Designing a minibinder against a Mobiluncus DNA binding domain

The target is a DNA binding domain of the excisionase family from Mobiluncus, possibly one part of a larger protein. Its site consists mainly of a helix, the loop leading into it and the neighbouring strands.

Target sequence: MGEVLSPKQAAKLLKVTTGTIYRWISEGKLAYTRLPSGYYRIPASEISRILTPTPATENTSAEVVDDVETESDNAVFPPELF

Starting binder, 74 residues: SPNFDFAQSAAVIAKIDAPMAREMMQNNYDDAKEYGVEAVKKDFPYIYKMLKELLKDSPDILKDVEAINEAYKQ

Backbone model:
């Protein structure tokens, strides 16, 4: 049983607008529950599911490697050469 | 672009009695303030689809929400 989030909390975690959260709900792409009051709640497991890496997206953390894109030029020392 | 959308949106939000619809409109307003109107323009048509169902019994409010949707398209 995981924790649940408001659309605003989910949006903040996924770095999207709340409108995007509602859009995903309306398109059936995001699991949700509704409180008796009608408000949407998103299982925290959905956040983990969405953030699960696919090849070359989240884990490219492209900034990690390509931030040193200067590698080809004045690259920092090669770590493994030694 | 002018901030007429903010004042118009605030006035519509104040009229909404349906809690879910009011929350959605308020979140859109808050997102527009935080991230800029351009960032939320593309979301609003999808929110509007949900709002039409949530506000189906309030056609006068729906008309106001439709005007906001049209304003975002400008």
């Amino acid at each position: 049983m995981g924790e649940v989030l408001s659309p605003k909390q989910a949006a903040k975690l996924l770095k999207v607008t709340t409108g995007t959260i509602y859009r995903w709900i309306s398109e059936g792409k995001l699991a949700y529950t509704r409180l008796p009051s009608g408000y949407y709640r998103i299982p925290a497991s959905e956040i983990s599911r969405i953030l699960t890496p696919t090849p070359a997206t989240e884990n490219t953390s492209a900034e990690v490697v390509d931030d040193v894109e200067t590698e080809s030029d004045n690259a920092v020392f090669p770590p493994e050469l030694f | 672009s002018p901030n007429f959308d903010f004042a118009q949106s605030a006035a519509v939000i104040a009229k909404i009695d349906a809690p879910m619809a009011r929350e959605m409109m308020q979140n859109n307003y808050d997102d527009a303030k935080e991230y800029g109107v351009e960032a939320v323009k593309k979301d609003f048509p999808y929110i509007y689809k949900m709002l039409k169902e949530l506000l189906k019994d309030s056609p006068d409010i729906l008309k106001d929400v439709e005007a906001i949707n049209e304003a975002y398209k400008q």

The binder's second and third helices face the target's Thr17, the helix bearing Thr18, Gly19, Thr20, Tyr22 and Arg23, and the strand residues Tyr39 and Tyr40. All structures and outcomes here are computed predictions, and none has been measured. Each design mutates the current lead, the best binder so far.

1. What does Tyr35Phe do to the starting binder? It comes out level in the prediction and is not kept. Tyr35, on the second helix, only grazes target Thr17, whereas phenylalanine rests against target Val16 and Thr17. Meanwhile binder Met20 gains a backbone hydrogen bond to target Tyr39, but it and Met50 lose some packing, so the changes may cancel.

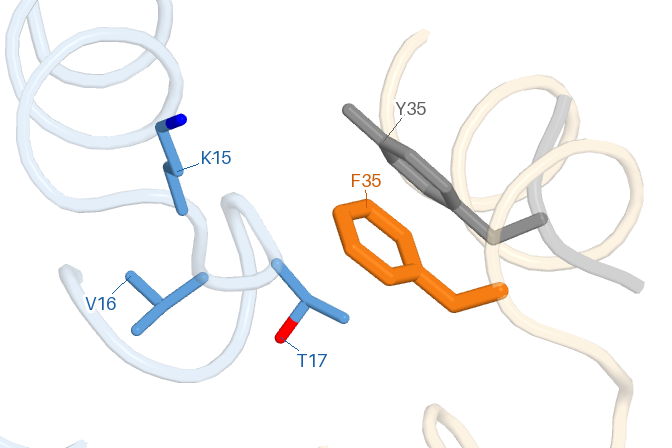
Tyr35Phe with target Lys15, Val16 and Thr17, showing the old side chain in gray, the new in orange and target residues in blue. These views use one predicted model apiece and draw its polar contacts as dashes; the text follows the consensus of the predictions, so the two can differ.

2. How does Glu23Leu fare? Computed binding goes up, and this design becomes the current lead. On the second helix, leucine gives up glutamate's hydrogen bond to target Tyr22 but still lies against target Tyr39, whose ring probably suits a nonpolar neighbour. Among other gains, binder Asp31 adds a hydrogen bond to the backbone of target Gly19.

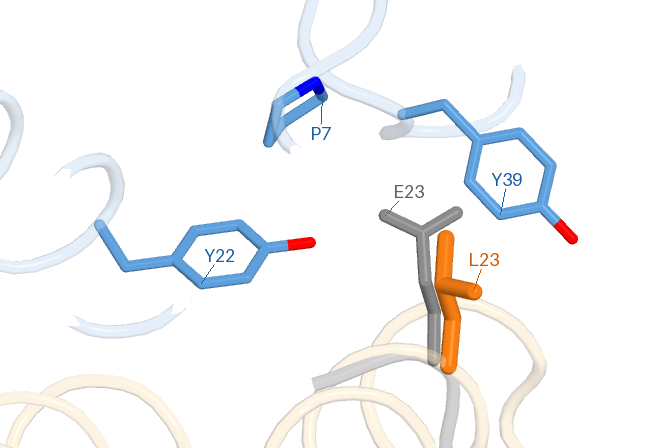
Glu23Leu with target Pro7, Tyr22 and Tyr39.

3. What follows from Asn27Glu + Leu54Glu? The pair comes out ahead in the prediction, and both mutations are carried forward. Binder Glu27, on the second helix, preserves asparagine's contact with target Thr18 and Tyr22, including the hydrogen bond to the latter. On the third helix, Leu54 has no lasting partner, while Glu54 forms a salt bridge with target Arg34. That bridge plausibly helps, but this design cannot divide the credit.

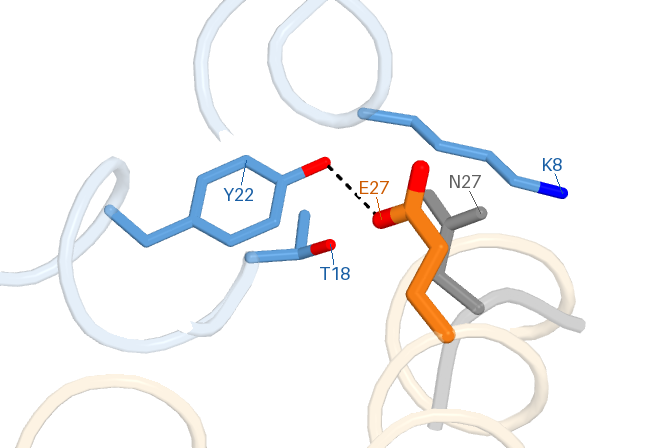
Asn27Glu with target Lys8, Thr18 and Tyr22.

4. What is the effect of Leu23Phe? The predicted effect is strongly negative, so leucine stays. Phenylalanine still meets target Tyr39, but the binder shifts, its Met20 leaving target Tyr22 and its Ile47 leaving target Gly19. The ring seems too bulky to fit without unseating both helices.

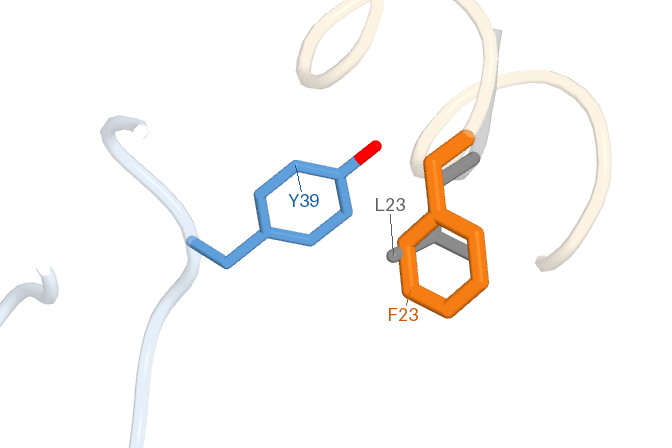
Leu23Phe beside target Tyr39.

5. Where does Asp43Tyr place the design? It falls far behind in the prediction and is dropped. From the third helix, Asp43 hydrogen bonds to target Thr17 and Thr20, touches Gly19 and forms a salt bridge with Arg23. Tyrosine merely leans on that arginine, and binder Asp31 also loses a hydrogen bond to target Thr18. Dismantling this polar network is the likely cost.

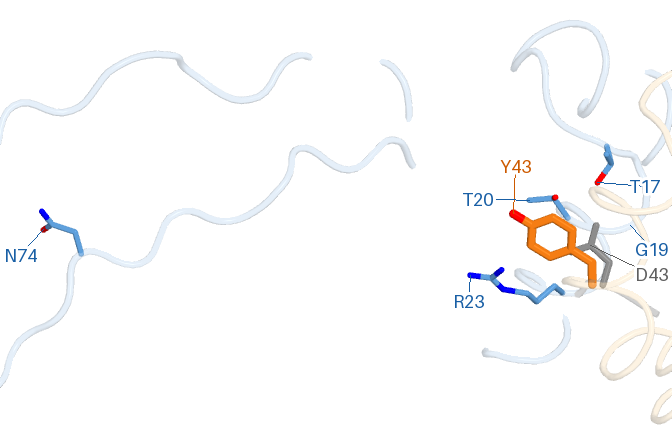
Asp43Tyr with target Thr17, Gly19, Thr20, Arg23 and Asn74.

6. How does Glu27Gln compare with the current lead? It is inferior by the score, and glutamate remains. Glutamine makes the same contacts with target Thr18 and Tyr22 but carries no charge. Elsewhere, binder Tyr46 gains contact with the target's own Glu27, while binder Asp31 loses a hydrogen bond to target Thr18. That lost bond, or weaker attraction to nearby target Lys8, may be responsible.

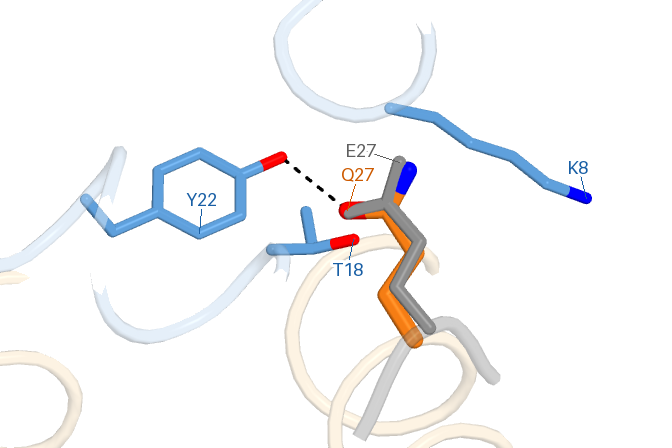
Glu27Gln with target Lys8, Thr18 and Tyr22.

7. What happens with Ile47Ala? Computed binding goes down sharply, and the mutation is discarded. Ile47, on the third helix, covers target Gly19, whereas alanine makes no persistent contact. Glycine has no side chain to offer, so the binder probably has to supply the bulk that fills this space.

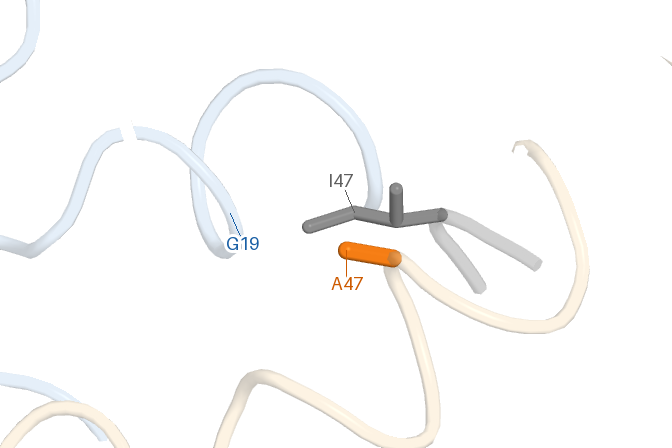
Ile47Ala opposite target Gly19.

8. What does Ala39Met bring? It is predicted to be very harmful, so alanine stays. Ala39, on the third helix, just brushes target Thr17. With methionine the binder cannot be placed reliably, leaving no new contacts to interpret. Crowding is possible but unproven.

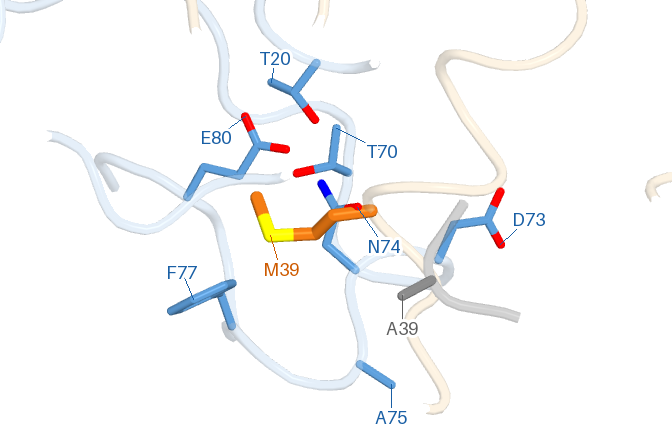
Ala39Met laid onto the current lead's pose, with target Thr20, Thr70, Asp73, Asn74, Ala75, Phe77 and Glu80.

9. How does Ile47Lys turn out? It is far inferior by the score and is set aside. Lysine keeps isoleucine's contact with target Gly19, reaches Tyr22 and hydrogen bonds to Thr18. These additions probably cannot repay the cost of burying a charge without an acidic partner. Taken with alanine, this suggests the position needs both bulk and nonpolar character.

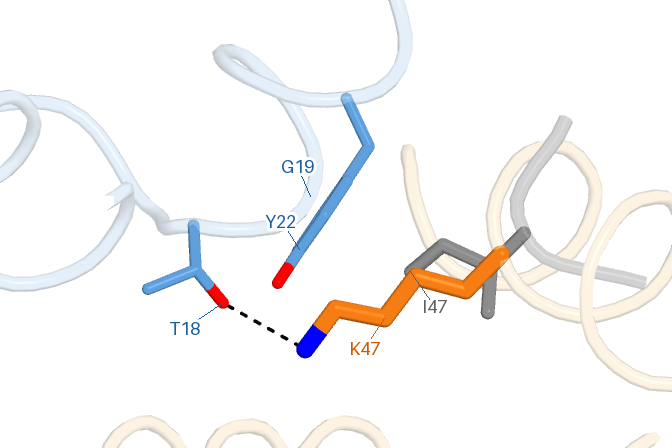
Ile47Lys with target Thr18, Gly19 and Tyr22.

10. What does Tyr35Phe do in the current lead? It is predicted to be harmless but offers no gain, so tyrosine remains. Here Tyr35 has no stable target contact, while phenylalanine touches target Thr17 and binder Tyr46 picks up target Glu27. The hydroxyl appears to matter little in either background.

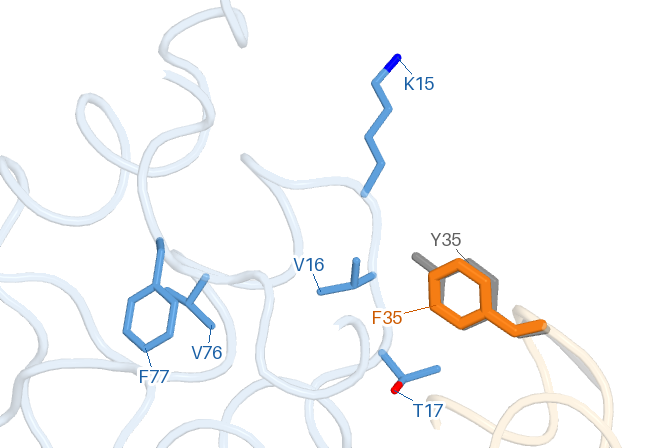
Tyr35Phe with target Lys15, Val16, Thr17, Val76 and Phe77.

11. What comes of Lys42Arg? Computed binding is essentially unchanged, and the current lead stands. Lys42, on the third helix, does not consistently engage the target. Arginine brings its positive charge near target Arg23, and binder Tyr46 again meets target Glu27. Any repulsion seems mild or offset.

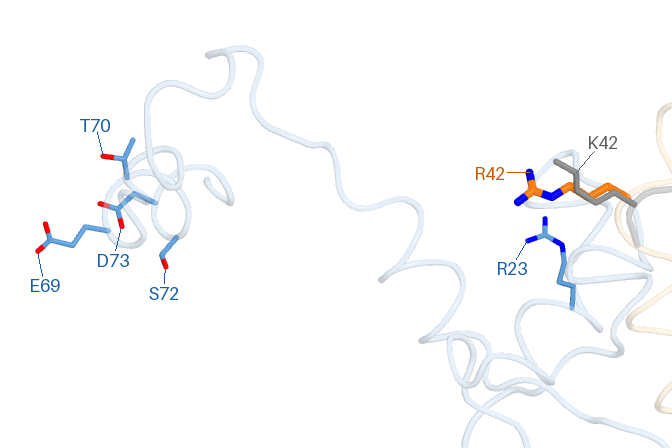
Lys42Arg with target Arg23, Glu69, Thr70, Ser72 and Asp73.

12. How does Ala39Val + Met50Leu perform? The predicted effect is strongly negative, and neither mutation is kept. In the current lead, Ala39 skims target Thr17 and Met50, on the third helix, nestles against target Tyr22 and Tyr40. The mutant has no dependable placement. Valine may crowd its surroundings, or branched leucine may fit the rings less well than flexible methionine, but neither can be singled out.

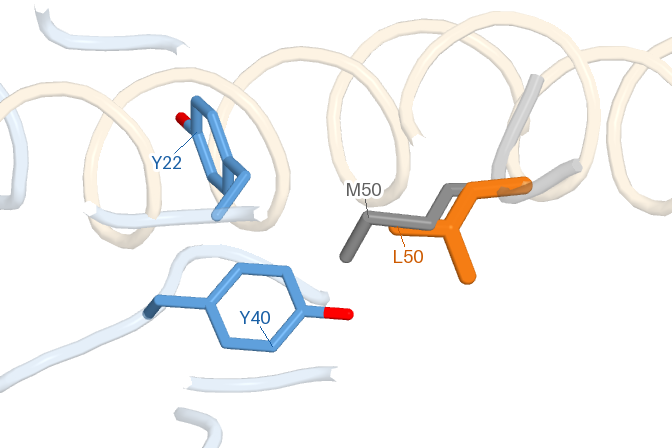
Met50Leu laid onto the current lead's pose, with target Tyr22 and Tyr40.

13. Where does Ala39Tyr land? It comes out behind in the prediction, and alanine is retained. Both side chains make only glancing contact with target Thr17, so the contacts do not explain the loss. Tyrosine costs less than the smaller methionine, so size alone is not the explanation either.

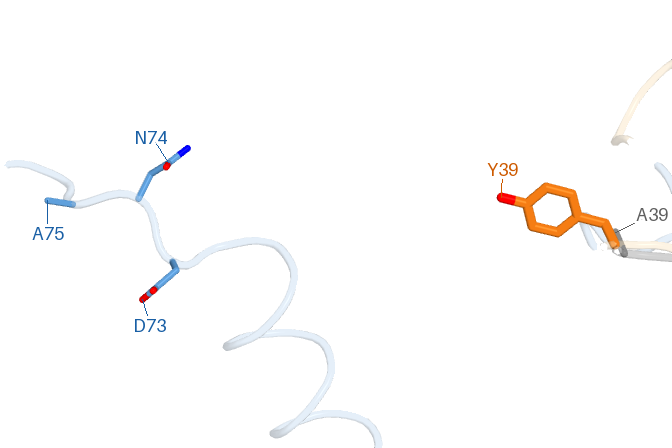
Ala39Tyr with target Asp73, Asn74 and Ala75.

14. What results from Asp31Leu + Lys42His? Computed binding goes down steeply, and both are dropped. No trustworthy arrangement of the complex emerges. In the current lead, Asp31 on the second helix touches target Thr17 and hydrogen bonds to both the backbone and side chain of Thr18, while Lys42 has no regular partner. Leucine cannot make those bonds and is the likelier cause, though it is not tested alone.

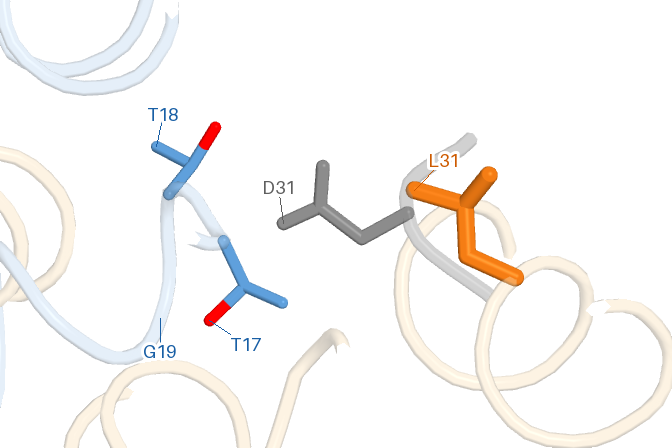
Asp31Leu laid onto the current lead's pose, with target Thr17, Thr18 and Gly19.

15. What is the outcome of Met20Gln? It is predicted to be helpful and joins the current lead. Met20, on the second helix, sits among target Tyr22, Tyr39 and Tyr40. Glutamine stays against the last two and hydrogen bonds to Tyr22, so a polar tip of similar reach seems to suit these tyrosines. Binder Pro19 and Tyr46 also gain contact with target Tyr39 and Glu27 respectively, although binder Lys42 now approaches the similarly charged target Arg23.

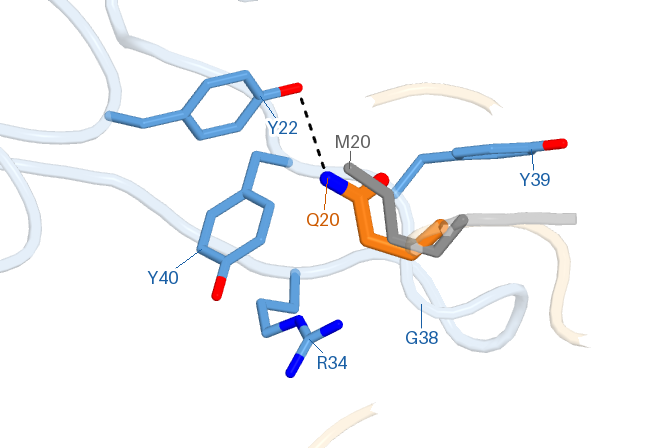
Met20Gln with target Tyr22, Arg34, Gly38, Tyr39 and Tyr40.

16. How does Asp43Arg compare? It comes out far behind in the prediction, so aspartate stays. Arginine still touches target Gly19 but forfeits the hydrogen bonds to Thr17 and Thr20 and the salt bridge with Arg23. A new contact between binder Met50 and target Ser26 does not compensate. As with tyrosine, a large side chain without a negative charge apparently cannot sustain this network.

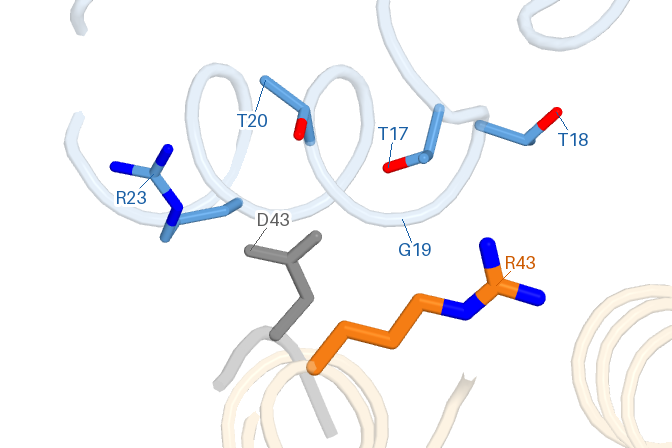
Asp43Arg with target Thr17, Thr18, Gly19, Thr20 and Arg23.

The best design overall is design 15, which carries Met20Gln + Glu23Leu + Asn27Glu + Leu54Glu. It is far superior to the start by the score, and its interface is predicted with confidence.

Final sequence: SPNFDFAQSAAVIAKIDAPQARLMMQENYDDAKEYGVEAVKKDFPYIYKMLKEELKDSPDILKDVEAINEAYKQ

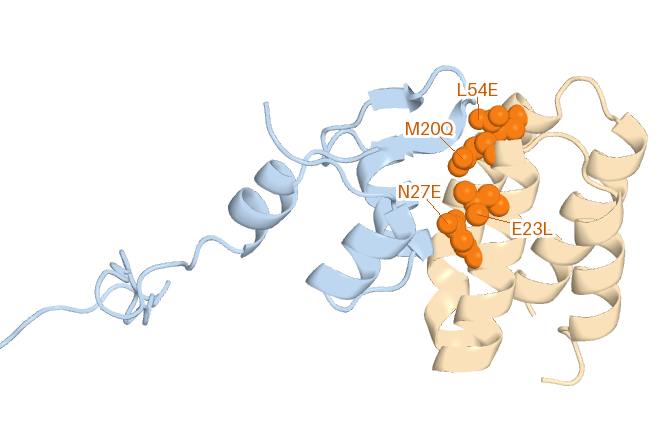
The final complex, with the target in pale blue, the binder in pale orange and side chains that differ from the start as orange spheres.

What does this target want from a binder? The predictions favor short acidic side chains where the target helix begins: binder Asp43 for target Thr17, Thr20 and Arg23, and probably binder Asp31 for target Thr18. They also favor nonpolar bulk, supplied by binder Ile47, over target Gly19. Around the target's tyrosines, they prefer hydrogen bonding from binder Gln20 and Glu27 and a moderately sized nonpolar residue at 23. Binder Met50 against the tyrosines and Glu54 opposite target Arg34 complete the favored arrangement, though neither is tested alone.

The predictions disfavor a phenyl ring at binder position 23, glutamine in place of glutamate at 27, methionine or tyrosine at 39, large nonacidic residues at 43, and a tiny or positively charged side chain at 47. Extra contacts alone do not ensure better computed binding; the chemistry has to suit its surroundings.